Substitutions in a minibinder against a NifU N-terminal domain protein

The surface this binder covers runs from a helix near the target's N-terminus, across the edge of a strand, to a patch of cysteine-bearing loops. The target is a NIF system FeS cluster assembly NifU N-terminal domain-containing protein from Acidobacteriota, possibly just one domain of it.

Target sequence: MPYSARFKDHLANPRNAGELLDANAVAEETNPVCGDRLRLMLRVLDGRIEAARFLAYGCAPTIACGSVLAEMIEGMKVEEAAQITRQEIVRTLDGLPSRKQHAAALAIETLRAALNVMNENE

Starting binder, 63 residues: RPDWATIRFTPEEVDQWLDADERLARGEDIDPSRYPVLRRLARPSGDPEGFFRVYAASVRAAQ

Predicted starting complex, target first:
């Protein structure tokens, strides 16, 4: 069985999915090989991620990884969120097939891009 | 553009979706009419045949 129960739950019931109207840090990344897309929208106040929302298109693992990431980072300090690794996303999903690891990488790339927007605007 | 993250899927639809993905990734042909979940994903595009062709190619490329 290549997908865990935790992966399937995040796919069926994505956490923090949707628009964030008052986001002040937004990034979107696309995997150029397969066209998968992840948008991450953050409201950051006083160095803390007060709200995190995501949108995704292209494949199931991108949705599951986005769900894990958004749930994980909401409430974190920016400095703490910047240290999150791809392996932490995969561990939270109780594993991810090797050919699907690109979805976790895309999630981390999108997070780092969104946090970089905050640095450029400060 | 339609966003997949806000769609709710049943556990059965999730299993169906992941089965289709695994078969496509192995290089198998699938009959999209046997996977109603793929039709739900295709609906916003207005072009279900074109959607499936691109989707299958995307899954195979992501290996």
């Amino acid at each position: 069985m290549p997908y865990s129960a935790r992966f399937k739950d995040h796919l069926a019931n994505p956490r923090n999915a949707g628009e964030l109207l008052d986001a002040n840090a937004v990034a979107e990344e696309t995997n150029p090989v397969c066209g998968d897309r992840l948008r991450l929208m953050l409201r950051v106040l006083d160095g803390r991620i007060e709200a995190a929302r995501f949108l995704a298109y292209g494949c199931a693992p991108t949705i599951a990884c986005g769900s894990v990431l958004a749930e994980m980072i909401e409430g974190m300090k920016v400095e703490e969120a910047a240290q999150i690794t791809r392996q932490e996303i995969v561990r939270t999903l109780d594993g991810l097939p090797s050919r699907k690891q690109h979805a976790a990488a895309l999630a981390i790339e999108t997070l780092r891009a969104a946090l970089n927007v905050m640095n450029e605007n400060e | 553009r339609p966003d997949w993250a806000t769609i709710r899927f049943t556990p059965e639809e999730v299993d169906q979706w992941l089965d289709a993905d695994e078969r496509l990734a192995r290089g198998e042909d699938i009959d999209p009419s046997r996977y109603p979940v793929l039709r739900r994903l295709a609906r916003p595009s207005g072009d279900p045949e074109g959607f499936f062709r691109v989707y299958a190619a995307s899954v195979r490329a992501a290996q």

The binder's opening loop lies along target F54 to Y57. Its first helix covers target Y3, F7, K8 and L11, and its third reaches target V33 and C34. Every structure and every effect on binding described here is predicted by computation, not measured. Each mutant is made from, and compared with, the best design so far.

1. What does T6V+F9Q+L18D do? Binder T6 rests on target A17, F9 grazes L11 and A12, and L18, in the first helix, sits among Y3, F7, K8 and L11. Result: Computed binding goes down sharply, and the starting design stays. No reliable bound arrangement emerges. Burying a charge at position 18 is a plausible cause, but the substitutions cannot be separated.

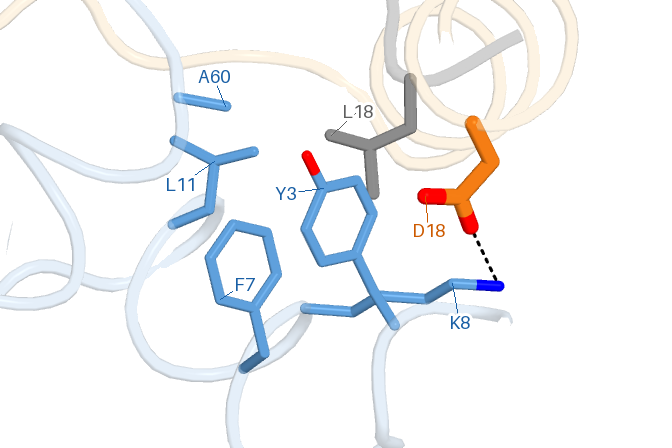
L18D beside target Y3, F7, K8, L11 and A60, with the old side chain gray, the new one orange and target residues blue. In every panel, a dashed line is a polar contact in that particular model; a bond that most other predictions lack is treated as absent in the text.

2. In the third helix, binder S58 hydrogen-bonds to the backbone of target C34. What happens when S58A removes its hydroxyl? Result: The modelled interface improves, and S58A is carried forward. Alanine nestles against C34, while binder P2 gains contact with target Y57, and binder R8 with target N13. A small nonpolar group may suit this spot because it sheds water more cheaply.

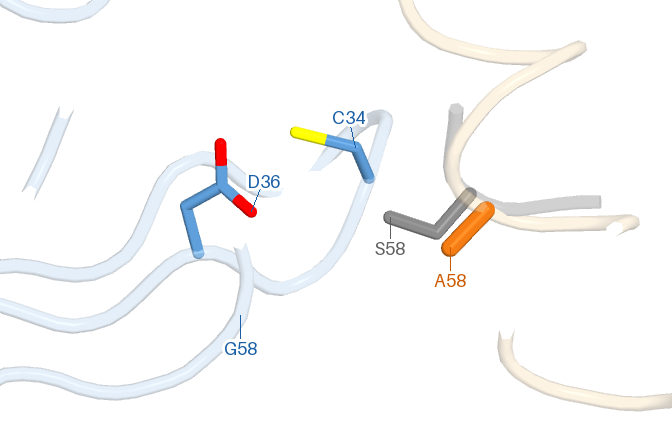
S58A with target C34, D36 and G58.

3. Binder D3, in the opening loop, touches target L55 and hydrogen-bonds to the backbone of A56. How does D3S fare? Result: Computed binding goes down. Serine keeps both interactions, so the local contacts offer no explanation, although binder A5 loses target L55 and binder R8 no longer lies against target N13.

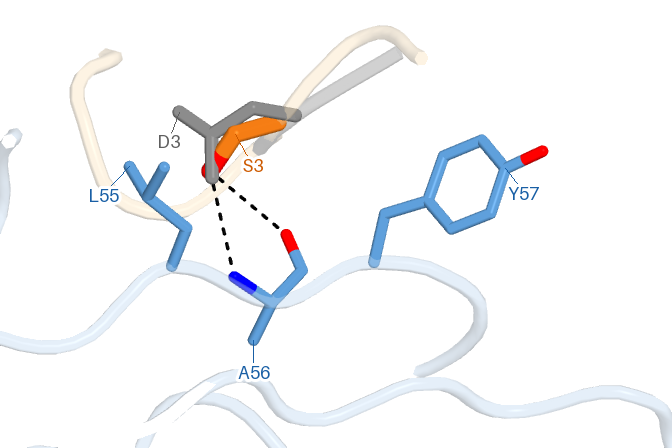
D3S with target L55, A56 and Y57.

4. Next door, binder W4 pairs its backbone with target A56 and covers Y57, G58, C59 and I63. What follows from W4F? Result: The substitution is predicted to be damaging. Phenylalanine retains the backbone bond and the other contacts except C59. In this setting, the smaller ring may leave that spot uncovered.

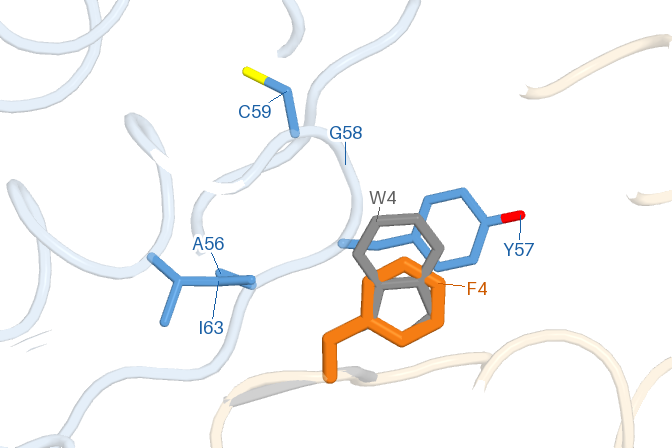
W4F with target A56, Y57, G58, C59 and I63.

5. What does T6D do where the binder's loop threonine meets target A17? Result: The modelled interface deteriorates severely, and the binder can no longer be placed with confidence. A carboxylate is probably a poor neighbor for the target's small nonpolar side chain.

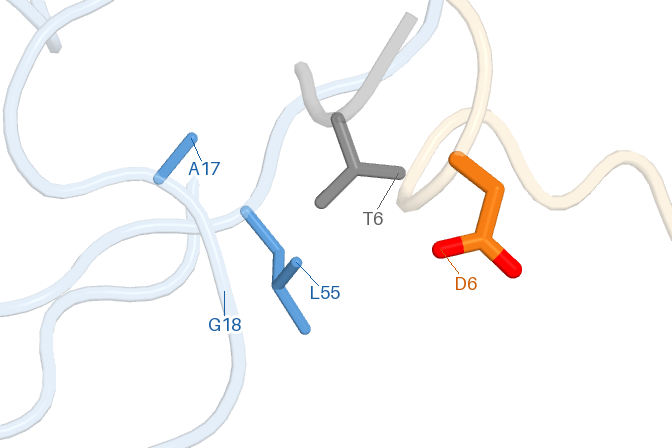
T6D, laid onto the earlier design's pose, with target A17, G18 and L55.

6. Binder F51, in the third helix, only brushes target Y57. What is the effect of F51L? Result: Computed binding goes far down. Leucine brushes Y57 too; binder T6 loses target A17, and binder D21 gains a salt bridge to target K100. These contacts explain little, so the ring may instead support the binder's own fold.

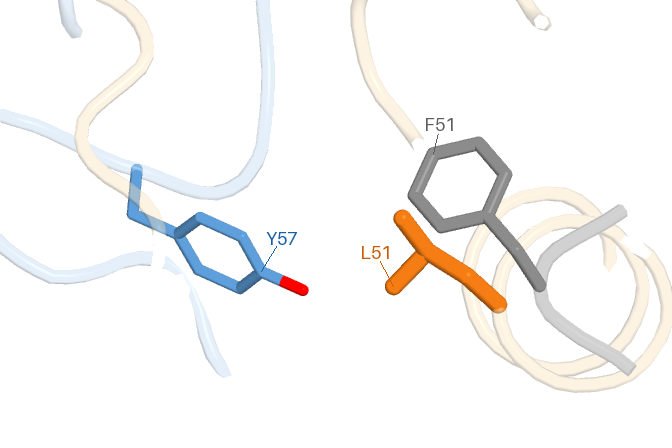
F51L with target Y57.

7. Binder L18 sits among target Y3, F7, K8 and L11. How does this patch receive L18F? Result: The change is predicted to be highly damaging. Phenylalanine keeps the other neighbors but loses L11, and the binder shifts: its P2 and D3 lose their strand contacts while its W4 picks up new ones. The patch seems to select for shape as well as hydrophobicity.

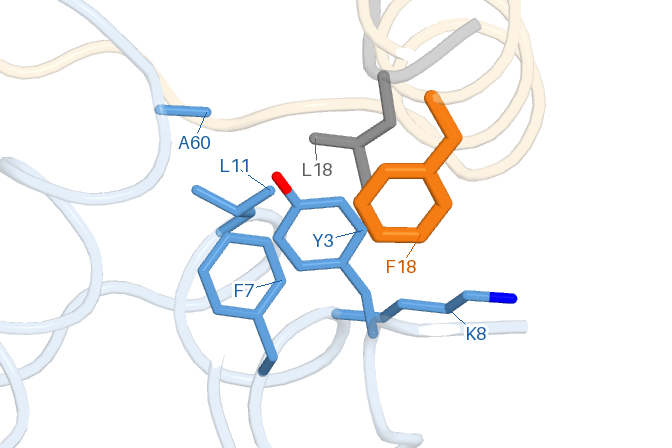
L18F with target Y3, F7, K8, L11 and A60.

8. In the first helix, binder A25 leans on target R99. What comes of A25G? Result: It is predicted to be tolerated, with no clear gain, so alanine stays. Glycine scarcely reaches R99, and binder D21 forms a salt bridge with target K100. The methyl contact may be minor, or the bridge may compensate.

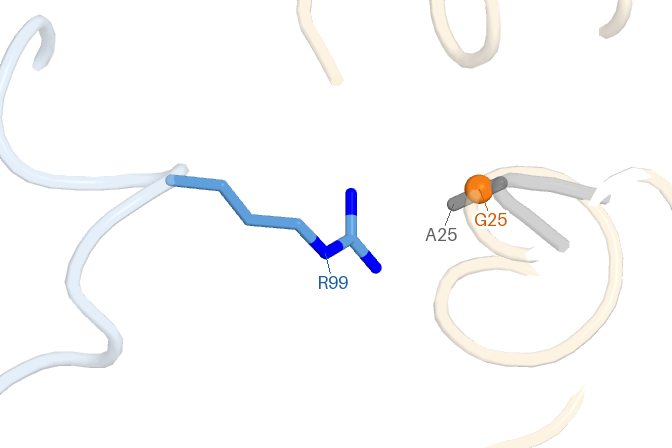
A25G with target R99.

9. What about R1W+D3E+I7L in the opening loop? Binder R1 forms a salt bridge with target E28 near the positive R37 and R39, D3 holds L55 and A56, and I7 skims A12 and P14. Result: The modelled interface deteriorates greatly. Tryptophan spreads over target E28, R37 to R39 and L55 to Y57, glutamate finds no lasting contact, and leucine skims the same residues as isoleucine. The bulky ring may displace its loop neighbors, though no single substitution can be blamed.

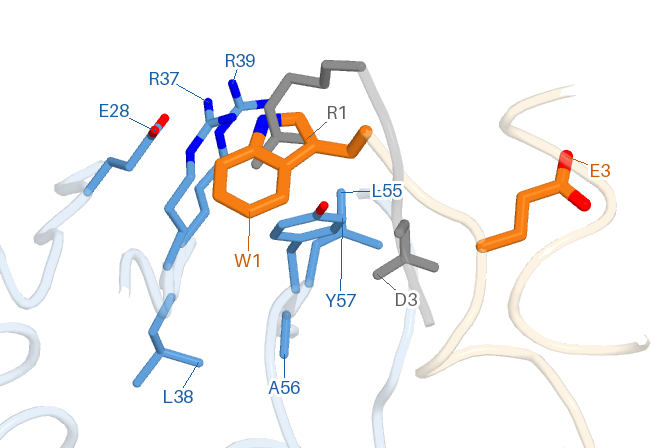
R1W+D3E with target E28, R37, L38, R39, L55, A56 and Y57.

10. From the first helix, binder W17 spans target L11, A60 and I63. How does W17L compare? Result: Computed binding goes down steeply. Leucine makes only glancing contact with L11 and A60, and binder P2 and D3 lose interactions with the strand. It is probably too short to fill the space.

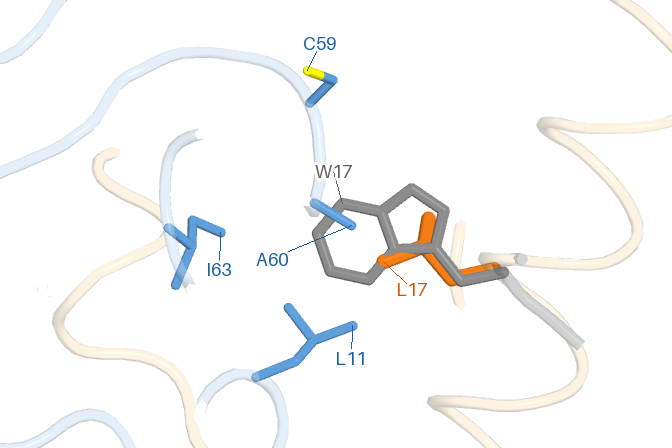
W17L with target L11, C59, A60 and I63.

11. What does W4F+I7L+D21E bring? Binder W4 bonds to target A56 and covers Y57 to C59 and I63, I7 skims A12 and P14, and D21, in the first helix, hardly reaches A60 and K100. Result: The combination is predicted to be advantageous, and all three are carried forward. Binder F4 again gives up target C59 and L7 remains peripheral, but E21 now lies against target C59 and A60 and hydrogen-bonds to the A60 backbone. The longer glutamate may use room left by the smaller ring, which would explain why W4F fares differently alone.

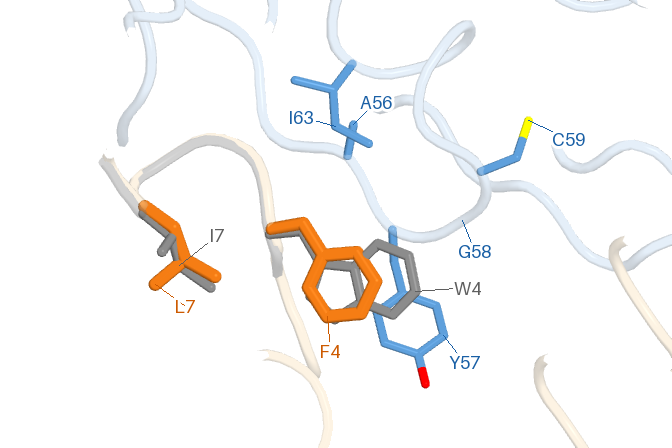
W4F+I7L with target A56, Y57, G58, C59 and I63.

12. Binder V59, in the third helix, has only faint contact with target K100. What does V59L change? Result: There is a large deterioration in the modelled interface. Leucine grazes target C59, and binder A58 loses target C34. The extra length may nudge the helix off that loop.

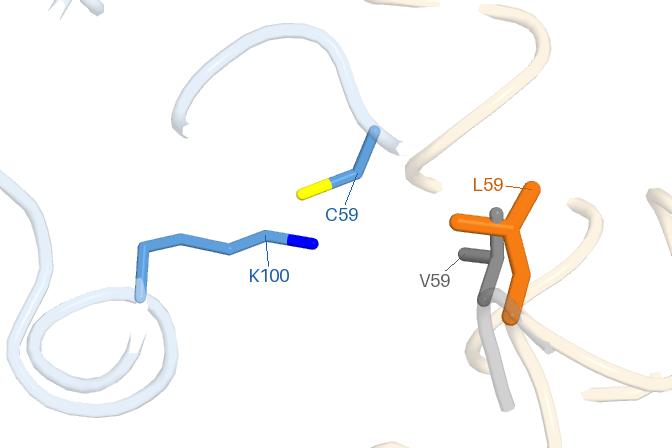
V59L with target C59 and K100.

13. Binder P44, in the second helix, makes no persistent contact with the target. What happens with P44A? Result: Computed binding goes up, and this mutant becomes the best design so far. Alanine makes no persistent contact either, but neighboring binder S45 now meets target Y57. Removing proline's backbone constraint may let this segment settle closer.

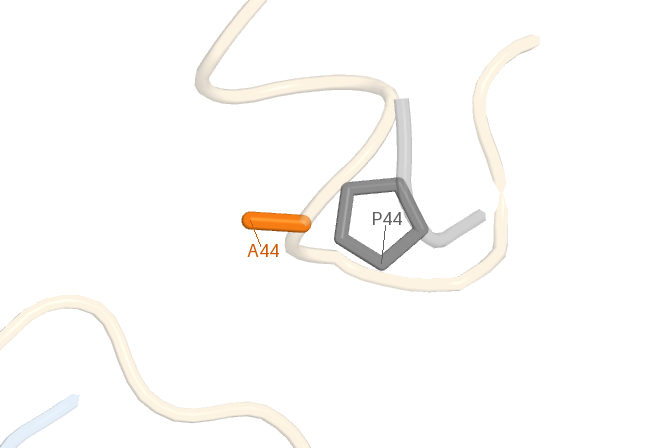
P44A, with no target residue near enough to be drawn.

14. Binder F4 now bonds to the backbone of target A56 and touches Y57 and I63. What if F4W restores the original residue? Result: The reversal is predicted to be strongly damaging. Tryptophan adds contact with target G58, but binder A5 loses its backbone bond to A56, S45 loses Y57 and A58 loses C34. The larger ring appears to crowd the remodelled site.

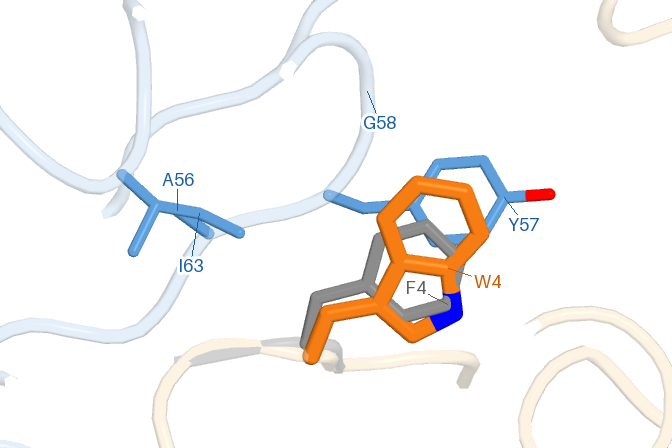
F4W with target A56, Y57, G58 and I63.

15. How does P2F+S45Y+A58W fare? Binder P2 hydrogen-bonds through its backbone to target R37 and, like S45, touches Y57, while A58 rests on C34. Result: Computed binding goes down by a wide margin. Tryptophan contacts target C34, D36 and G58 and hydrogen-bonds to D36, but the other new rings only brush Y57, and binder R1 loses target E28 and R37. Their combined bulk may unseat the opening loop.

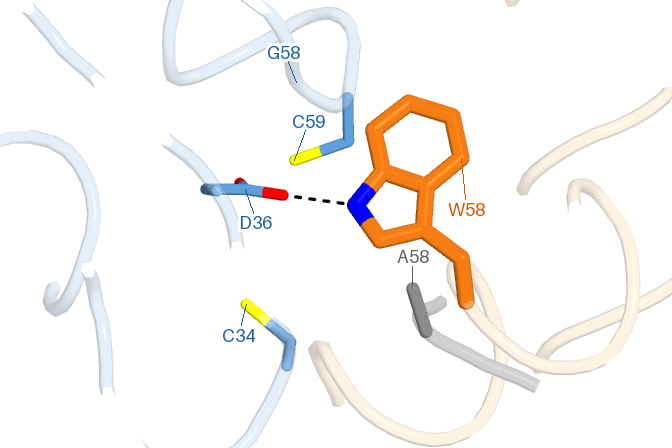
A58W with target C34, D36, G58 and C59.

16. Binder R1 pairs with target E28 and lies against the like-charged R37. What is the net effect of R1Q? Result: Computed binding is essentially unchanged, and arginine stays. Glutamine gives up the salt bridge but hydrogen-bonds to R37. Lost attraction and relieved repulsion may roughly cancel.

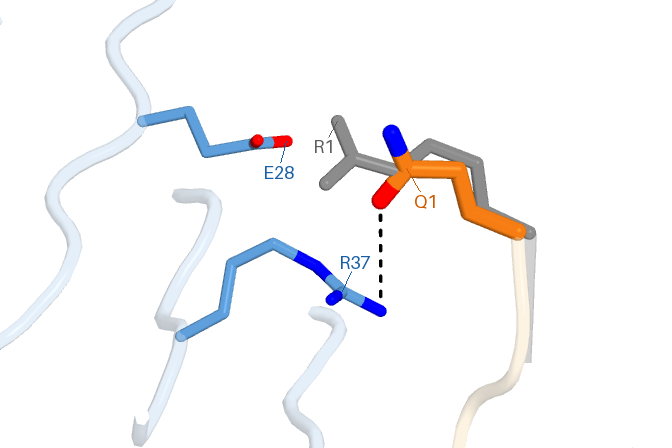
R1Q with target E28 and R37.

17. Further along the loop, binder R8 lies over target N13 and P14. What does R8K do? Result: The swap is predicted to be tolerated, but is not carried forward. Lysine only skims target A12, N13 and P14, suggesting that close packing here contributes little.

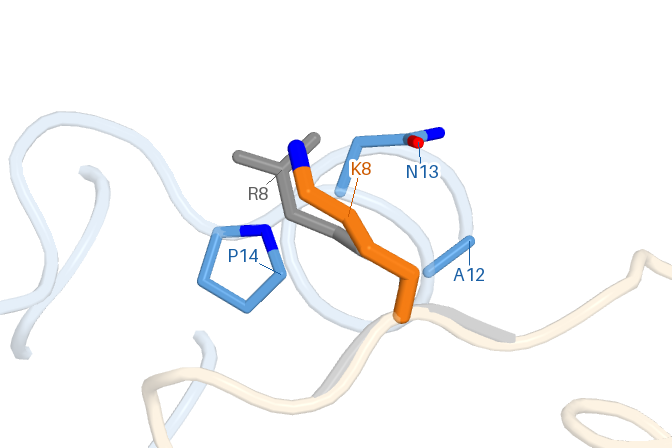
R8K with target A12, N13 and P14.

18. Binder P2 touches target Y57 and bonds through its backbone to R37. What follows from P2V? Result: The modelled interface deteriorates. Valine keeps Y57 but loses the R37 bond, while binder A5 loses its bond to target A56 and binder S45 leaves Y57. Proline's rigidity probably helps align the loop with the strand.

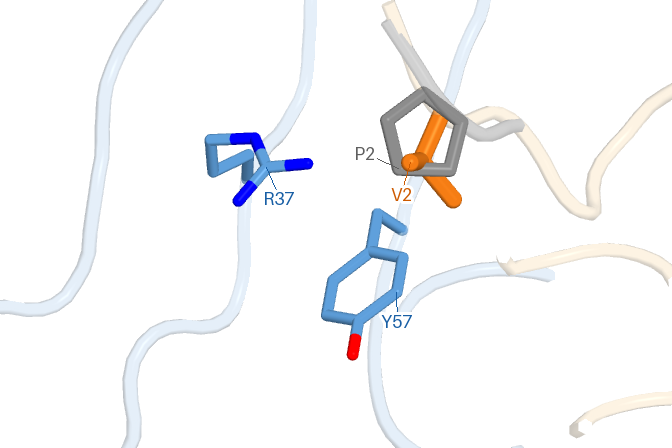
P2V with target R37 and Y57.

The best design overall is mutant 13, which carries W4F+I7L+D21E+P44A+S58A. Its computed binding is far above that of the starting design, and its interface is modelled with confidence.

Final binder: RPDFATLRFTPEEVDQWLDAEERLARGEDIDPSRYPVLRRLARASGDPEGFFRVYAAAVRAAQ

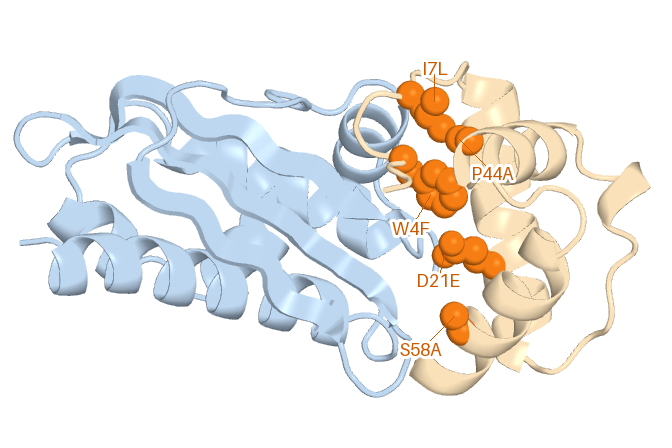
The final complex, with the target pale blue, the binder pale orange and side chains that differ from the start as orange spheres.

What, then, does this target want from a binder? Along its strand, the predictions favor a loop whose backbone pairs with target A56, with proline at binder position 2, aspartate at 3, an aromatic ring at 4 and threonine at 6. The preferred ring depends on its surroundings: tryptophan in the earlier setting, phenylalanine in the later one, where binder E21 reaches target C59 and A60.

Around target L11, they favor a broad tryptophan at binder position 17 and a leucine at 18. Against target C34 they favor a small alanine at 58, with binder F51 and V59 retained in the same helix, and in the second helix they prefer alanine to proline at 44. Binder positions 1, 8 and 25 accept the modest changes tried singly.

The predictions argue against aspartate at binder position 6, and possibly at 18, against shrinking 17 or 51, and against enlarging 18 or 59. They also counsel caution with added aromatic bulk, since a side chain can gain contacts of its own while the modelled interface as a whole deteriorates.